Target, a DUF5640 domain-containing protein from Paenibacillaceae: MSKLRALFMFIGILFAISGCTQKNEDLIIGNWVGDQASQKFGVIEELSQYNYLEITNTEVIIKNFVYLMQDNKMVMEFSDGEKQMKYELINKNHITINNKRYTIDLKKNEMTIKNENVELHYKKEGK

Starting binder, a nanobody of 113 residues: EVQLVESGGGVVQPGGSLRLSCVASRILIEFIWMAWYRQTPGNQRDWLATINPNGEANYADSVKGRFTVSRDNAKNTVYLQMNSLRPEDTALYYCRDMNRGYWGQGTLVTVSS

Predicted structure:
Amino acid sequence: MSKLRALFMFIGILFAISGCTQKNEDLIIGNWVGDQASQKFGVIEELSQYNYLEITNTEVIIKNFVYLMQDNKMVMEFSDGEKQMKYELINKNHITINNKRYTIDLKKNEMTIKNENVELHYKKEGK
Amino acid sequence: EVQLVESGGGVVQPGGSLRLSCVASRILIEFIWMAWYRQTPGNQRDWLATINPNGEANYADSVKGRFTVSRDNAKNTVYLQMNSLRPEDTALYYCRDMNRGYWGQGTLVTVSS
Repeated sequence: MSKLRALFMFIGILFAISGCTQKNEDLIIGNWVGDQASQKFGVIEELSQYNYLEITNTEVIIKNFVYLMQDNKMVMEFSDGEKQMKYELINKNHITINNKRYTIDLKKNEMTIKNENVELHYKKEGK
Repeated sequence: EVQLVESGGGVVQPGGSLRLSCVASRILIEFIWMAWYRQTPGNQRDWLATINPNGEANYADSVKGRFTVSRDNAKNTVYLQMNSLRPEDTALYYCRDMNRGYWGQGTLVTVSS
């Protein structure tokens, strides 16, 4: 019956819209390795001084690491001084981190966070 | 064990030049920000310059135009070229990795006639 197919399409459309919204919130969760060349130190944004993000439902933990050579392989060695920051994903293009507003371009395995001072590039770890 | 080893310090006359080197072991400087600091007795270490993985550098106002930071990734080494040296540049000079926070032992620069 055409009415039954129309109902199935309508349910599928609603699920797709809801899935896209939840997908963005799910996409940001995880561990992100910064492109260290995009970072800036000194008097610039505190976020830009860290090269690793652990993002959960409610907070981001910012960390620093270096690559060491161990048994002919690069390994990460983290510093002790991690910090926790609150974040809110406002919409698909905007985020606040530690009460500062940024533009965000969030993809499955890549993320760019920027404002007038910085442009930070991340890749998702473990993918 | 990670080490940062500075060298090239010495005694130089005012207006002279020195080139400092910082050789890193085990830590790969190619992927990190490196910095130079200096310290006089009784004072905190003063930031002088940073250099990022792409070779882009920033300088403190006190040394801008006189000092140049550079890197040689093949030698895992960062350099500080110091020109037009002044007596107030006399200090112990340190390199630092800005990501993990390792420090070198320092190399002494003395500017005197």

The site centers on a strand of the target running from Asn64 to Gln70, along with Met74, Glu77 and Phe78 in strands, Gln36 and Ala37 in a helix, and loop residues Gln39 to Phe41 and Ser79. The nanobody meets it with all three binding loops, CDR1, CDR2 and CDR3. Residues are numbered sequentially along each chain, not by an antibody scheme.

All structures and binding effects here are model predictions, and experiments might show something different. Each trial makes one mutation in the incumbent, the best design so far, and is compared with it.

Q: What happens with valine in place of Ile27, in the binder's CDR1?

A: The variant is far less likely to bind, by the model. Ile27 rests against the target's Leu68, whereas the valine version finds no reliable position on the target. Valine keeps the branching but is a carbon shorter, so it may fall short of that leucine. The starting design remains the incumbent.

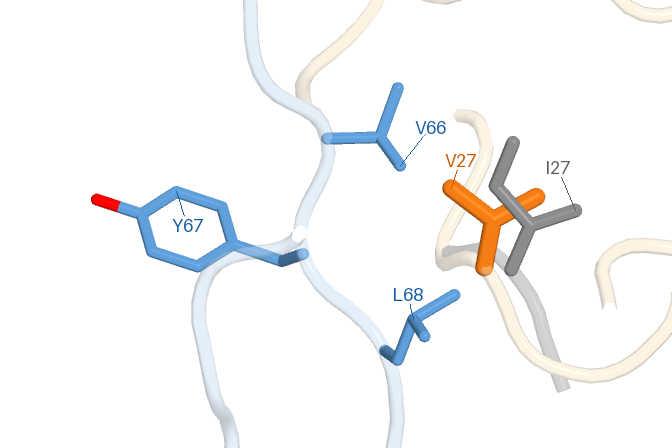
Valine in place of Ile27, laid onto the earlier design's pose near Val66, Tyr67 and Leu68, with the old side chain gray, the new one orange and target residues blue. These views use one predicted model apiece and draw its polar contacts as dashes; the discussion ignores those that don't recur across predictions.

Q: What about glutamine in place of Phe31, also in CDR1?

A: Binding becomes much less likely in the model. The phenylalanine ring lies against the target's Tyr67 and Met74, a nonpolar surface that a flexible amide probably covers poorly. No dependable pose emerges, and Phe31 stays.

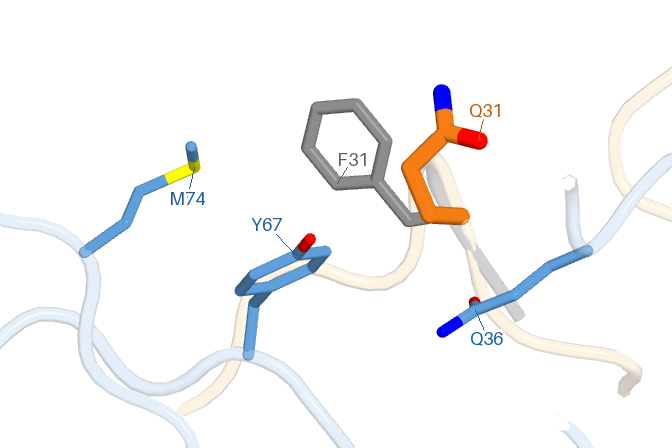
Glutamine in place of Phe31, overlaid on the earlier pose beside the target's Gln36, Tyr67 and Met74.

Q: And methionine in place of Phe31?

A: The model rates this one less likely to bind, and cannot place it with confidence. Methionine is hydrophobic but has no flat face to offer the target's Tyr67 and Met74, which suggests that shape matters as well as greasiness. The mutation is dropped.

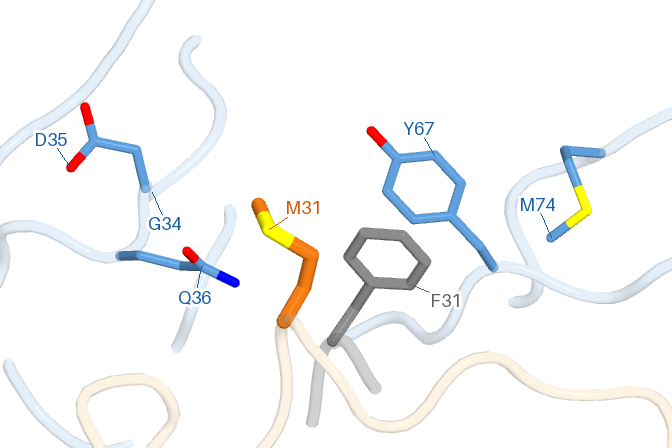
Methionine in place of Phe31, with the target's Gln36, Tyr67 and Met74.

Q: In CDR3, what does tyrosine in place of Arg100 do?

A: It makes the design more likely to bind, by the model, and becomes the incumbent. Arginine touches the target's Val66 and Ser79 and forms a salt bridge with Glu77. Tyrosine gives up the charge pairing, lies against those same residues and adds Phe78. Elsewhere, the binder's Tyr102 loses its hydrogen bond to Glu77, and its Phe31 leaves Met74. Broader packing apparently outweighs these losses, perhaps because water competes with exposed salt bridges.

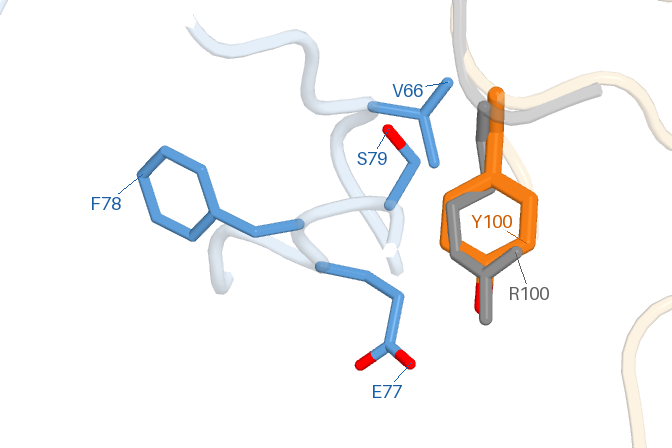
Tyrosine in place of Arg100, with the target's Val66, Glu77, Phe78 and Ser79.

Q: How does the binder fare with serine in place of Asp97, in CDR3?

A: Its predicted chance of binding falls steeply, and its pose is uncertain. Asp97 only grazes the target's Val66, so direct contacts do not explain the drop. The acidic group might help shape the binder's own loop. Aspartate is kept.

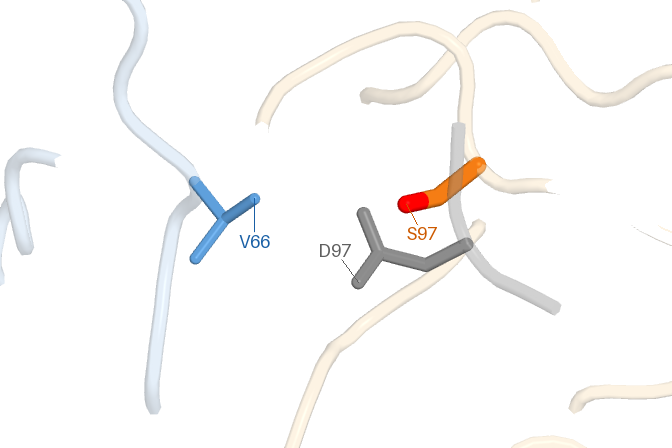
Serine in place of Asp97, near the target's Val66.

Q: Back in CDR1, what comes of leucine in place of Ile32?

A: By the model, this variant is far less likely to bind. Ile32 sits against the target's Val66, while the leucine version has no trustworthy pose. The two side chains are isomers, so moving the branch may spoil a close fit. The incumbent stands.

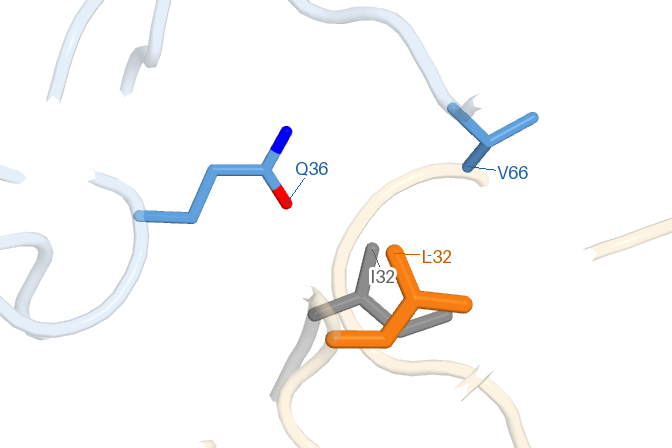
Leucine in place of Ile32, with the target's Gln36 and Val66.

Q: What follows from phenylalanine in place of Pro53, in CDR2?

A: The model judges binding less likely. Proline nestles against the target's helical Gln36 and Ala37, and its replacement leaves the complex poorly defined. A large ring could crowd the helix, and losing proline could loosen the loop. Pro53 stays.

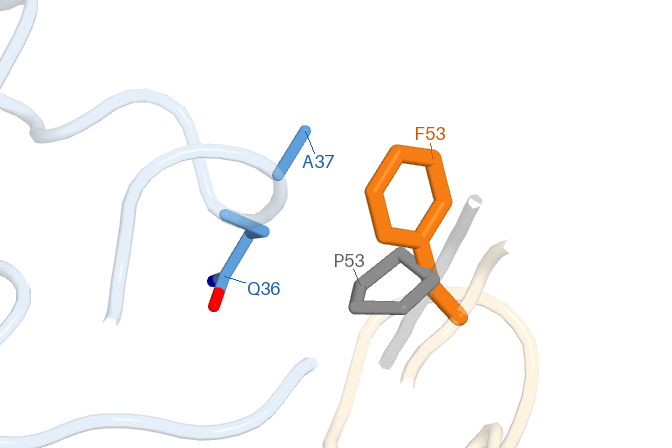
Phenylalanine in place of Pro53, with the target's Gln36 and Ala37.

Q: What is the effect of isoleucine in place of Leu28, in CDR1?

A: This design is more likely to bind, by the model, and takes over as the incumbent. Both residues make a backbone-to-backbone hydrogen bond with the target's Tyr67 and lie against Tyr67, Met69 and Met74, so their contacts do not explain the gain. Isoleucine branches close to the backbone and favors extended conformations, which may steady this strand-like pairing. In CDR3, the binder's Asn99 also gains a hydrogen bond to the target's Asn64.

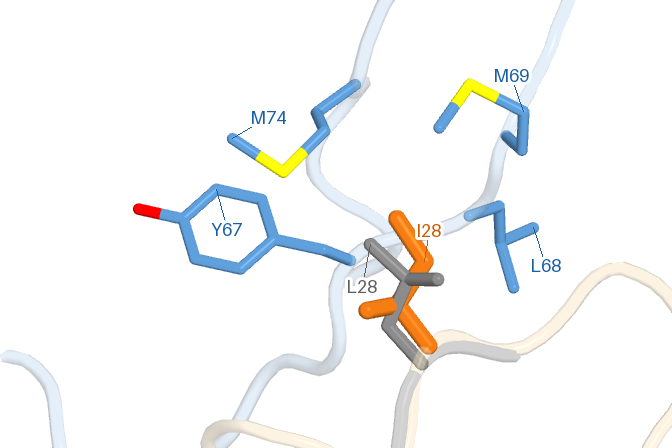
Isoleucine in place of Leu28, with the target's Tyr67, Leu68, Met69 and Met74.

Q: What happens with tryptophan in place of Tyr100, in CDR3?

A: Binding is predicted to be less likely. Tryptophan keeps tyrosine's contacts with the target's Val66, Glu77, Phe78 and Ser79, and reaches Leu68 too. However, the binder's framework residue Val2 loses Leu68, Ile32 loses Val66, and Asn99 loses its bond to Asn64. The larger ring seems to gain surface by displacing its neighbors. Tyr100 is retained.

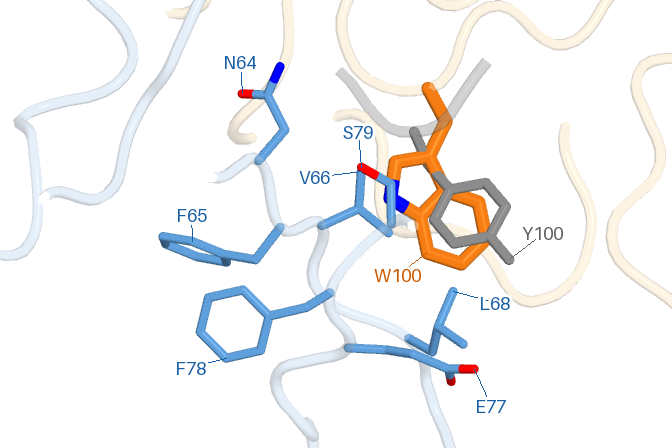
Tryptophan in place of Tyr100, with the target's Val66, Leu68 and Glu77 to Ser79.

Q: And leucine in place of Tyr100?

A: The model finds it about as likely to bind, so tyrosine stays. Leucine covers the same target residues, plus Asn64 and Phe65. The binder's Trp33 gains a hydrogen bond to the target's Gln39 backbone, while its Arg26 loses one to the Met69 backbone. The position appears to need moderate, uncharged bulk, with aromaticity optional.

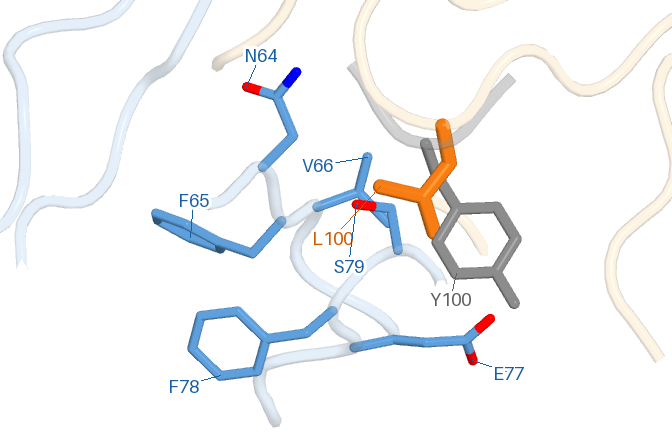
Leucine in place of Tyr100, with the target's Asn64 to Val66 and Glu77 to Ser79.

Q: What does tyrosine in place of Phe31 bring to CDR1?

A: The predicted likelihood of binding hardly moves. In the incumbent, Phe31 leans on the target's Tyr67; tyrosine does likewise and also touches Met74. The shared benzene ring probably does the work, with the hydroxyl merely tolerated. Phe31 remains.

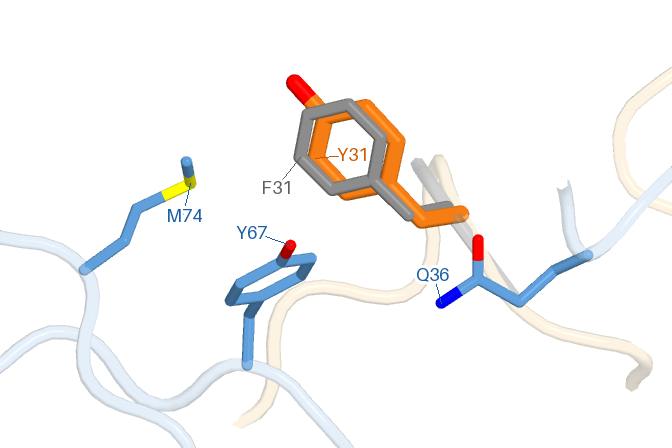
Tyrosine in place of Phe31, with the target's Gln36, Tyr67 and Met74.

Q: How about proline in place of Ile27, in the same loop?

A: It is much less likely to bind, by the model, with no settled pose. Ile27 at this stage contacts the target's Val66 and Leu68. Like valine, proline has less reach, and it may also distort the backbone beside the strand pairing. It is discarded.

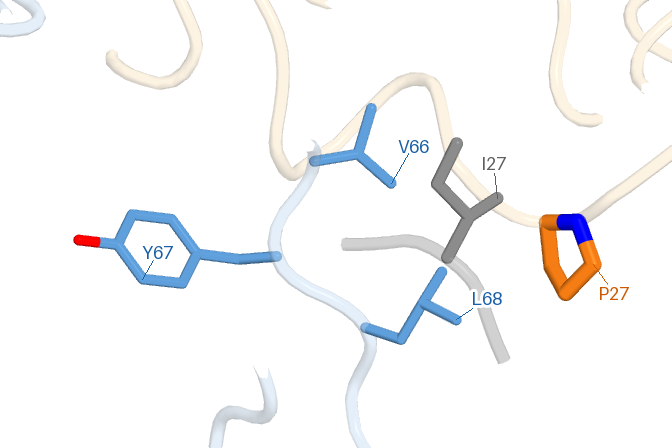
Proline in place of Ile27, with the target's Val66, Tyr67 and Leu68.

Q: What results from tyrosine in place of Ile32, in CDR1?

A: The model makes binding far less likely. Isoleucine's contact with the target's Val66 gives way to a complex that cannot be placed reliably. Taken with the leucine trial, this suggests a confined spot that handles bulky side-chain ends badly. The incumbent is unchanged.

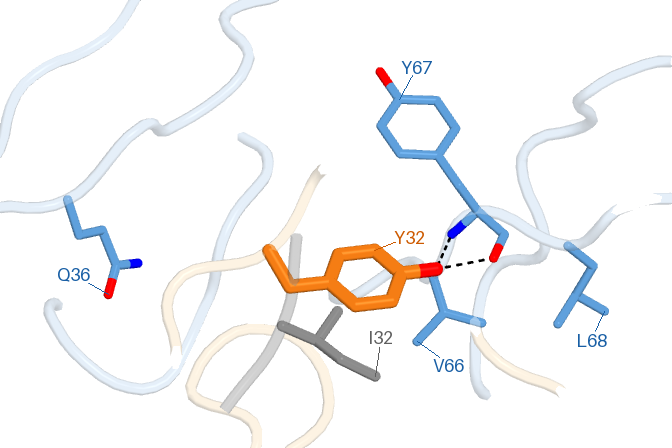
Tyrosine in place of Ile32, with the target's Gln36 and Val66 to Leu68.

Q: What about histidine in place of Phe31?

A: This variant is far less likely to bind in the model. Histidine loses phenylalanine's contact with the target's Tyr67 and only brushes Gln36. The binder's Arg26 and Asn99 lose hydrogen bonds to the Met69 backbone and Asn64, respectively, although Trp33 gains one to the Gln39 backbone. A smaller, more polar ring seems a poor substitute for benzene, and Phe31 is kept.

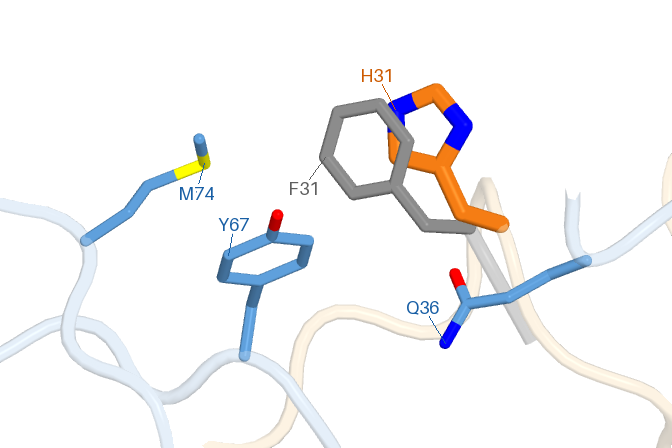
Histidine in place of Phe31, with the target's Gln36, Tyr67 and Met74.

Q: How does CDR1 take tyrosine in place of Ile28?

A: By the model, the design is less likely to bind. Tyrosine preserves the backbone bond and the packing on the target's Tyr67, Met69 and Met74, and adds Leu68. Yet the binder's Val2 loses Leu68, and its Arg26 loses a hydrogen bond to the Met69 backbone. The ring may unsettle its surroundings, so Ile28 stays.

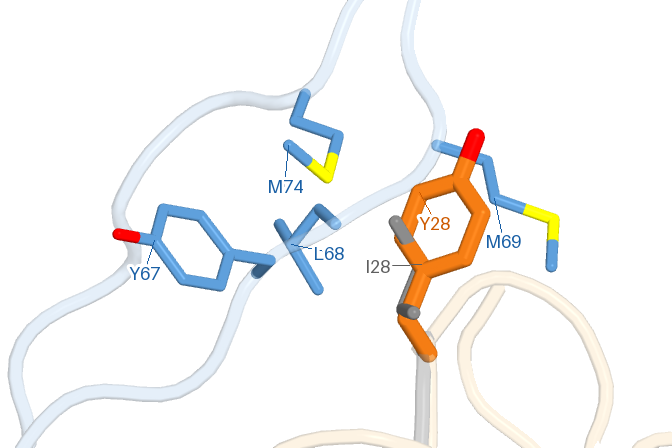
Tyrosine in place of Ile28, with the target's Tyr67, Leu68, Met69 and Met74.

Q: What happens with glutamate in place of Ile32, in CDR1?

A: The design is far more likely to bind, by the model, and is the new incumbent. Glutamate keeps isoleucine's contact with the target's Val66 and adds a hydrogen bond to the backbone of Tyr67. Its slender stem can plausibly pass where leucine and tyrosine fit poorly, bringing a carboxylate to the strand's edge. Meanwhile, the binder's Asn99 trades its hydrogen bond with the target's Asn64 for packing.

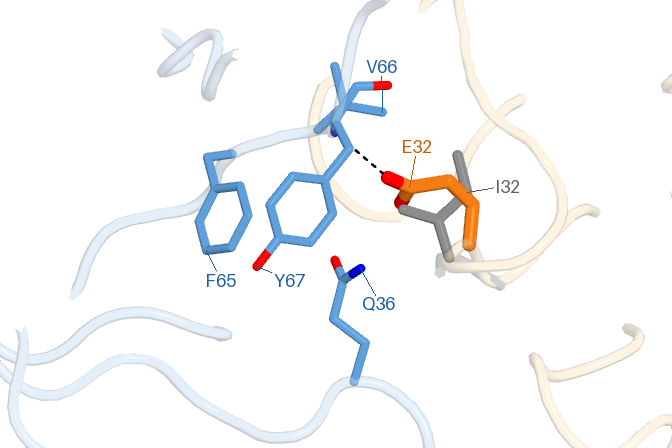
Glutamate in place of Ile32, with the target's Gln36 and Phe65 to Tyr67.

Q: And in CDR3, glutamate in place of Asp97?

A: The model sees binding as about equally likely. The longer side chain turns a glancing touch on the target's Val66 into real packing, and the binder's Asn99 reaches the target's Asn51. Given the serine result, keeping the acid may matter more than touching the target. Asp97 remains.

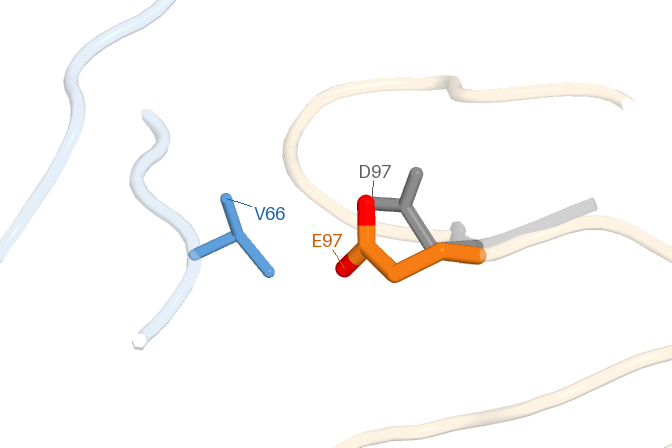
Glutamate in place of Asp97, near the target's Val66.

Q: What does leucine in place of Tyr102 do, also in CDR3?

A: It leaves the design roughly as likely to bind, by the model, and is not adopted. Tyr102 only skims the target's Val66, Leu68 and Glu77, and leucine makes no lasting contact. The binder's Asn99 gains a backbone hydrogen bond to Ser79, while Tyr100 loses Phe78 and Glu32 loses its bond to Tyr67. That bond alone may therefore not explain glutamate's benefit.

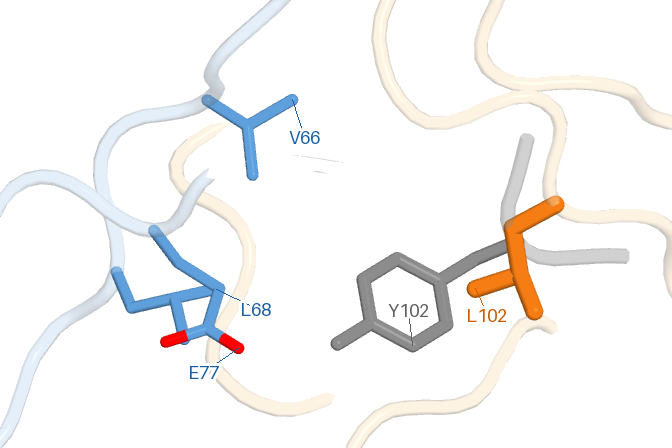
Leucine in place of Tyr102, with the target's Val66, Leu68 and Glu77.

Q: What comes of methionine in place of Trp33, in CDR1?

A: Predicted binding becomes much less likely. Tryptophan hydrogen-bonds to the target's Gln36 backbone and lies against Gln39 and Phe41. Methionine keeps only Phe41, and a new contact between the binder's Asn54 and the target's Ala37 does not compensate. The indole's broad face and hydrogen-bond donor probably both count, and Trp33 stays.

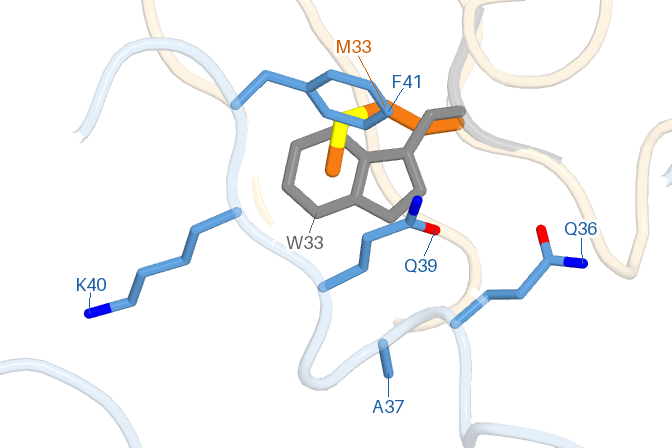
Methionine in place of Trp33, with the target's Gln36, Ala37 and Gln39 to Phe41.

The best design overall carries isoleucine in place of Leu28, glutamate in place of Ile32 and tyrosine in place of Arg100. By the model, it is far more likely to bind than the starting nanobody, and its interface is confidently predicted.

Final sequence: EVQLVESGGGVVQPGGSLRLSCVASRIIIEFEWMAWYRQTPGNQRDWLATINPNGEANYADSVKGRFTVSRDNAKNTVYLQMNSLRPEDTALYYCRDMNYGYWGQGTLVTVSS

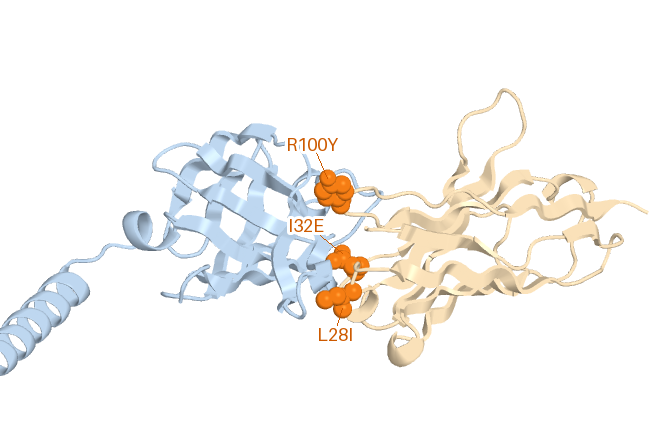
The final complex, with the target pale blue, the binder pale orange and the side chains that differ from the start as orange spheres.

The predictions favor a binder whose CDR1 runs along the target's Val66 to Met69, with backbone hydrogen bonds from binder positions 26 and 28. Isoleucine is preferred at 27 and 28, against the target's Leu68, Tyr67 and neighboring methionines. Position 31 suits phenylalanine or tyrosine, and 32 suits glutamate, which reaches the Tyr67 backbone. Trp33 and Pro53 cover the target's Gln36 to Phe41 region. In CDR3, the model prefers an acid at 97 and tyrosine or leucine at 100, over the target's Val66 and Glu77 to Ser79, while 102 appears more forgiving.

The predictions disfavor shortening position 27, losing the benzene ring at 31 or the indole at 33, and putting leucine or tyrosine at 32. They also count against oversized rings at 28, 53 and 100; at 28 and 100, the extra reach comes with lost contacts elsewhere in the interface.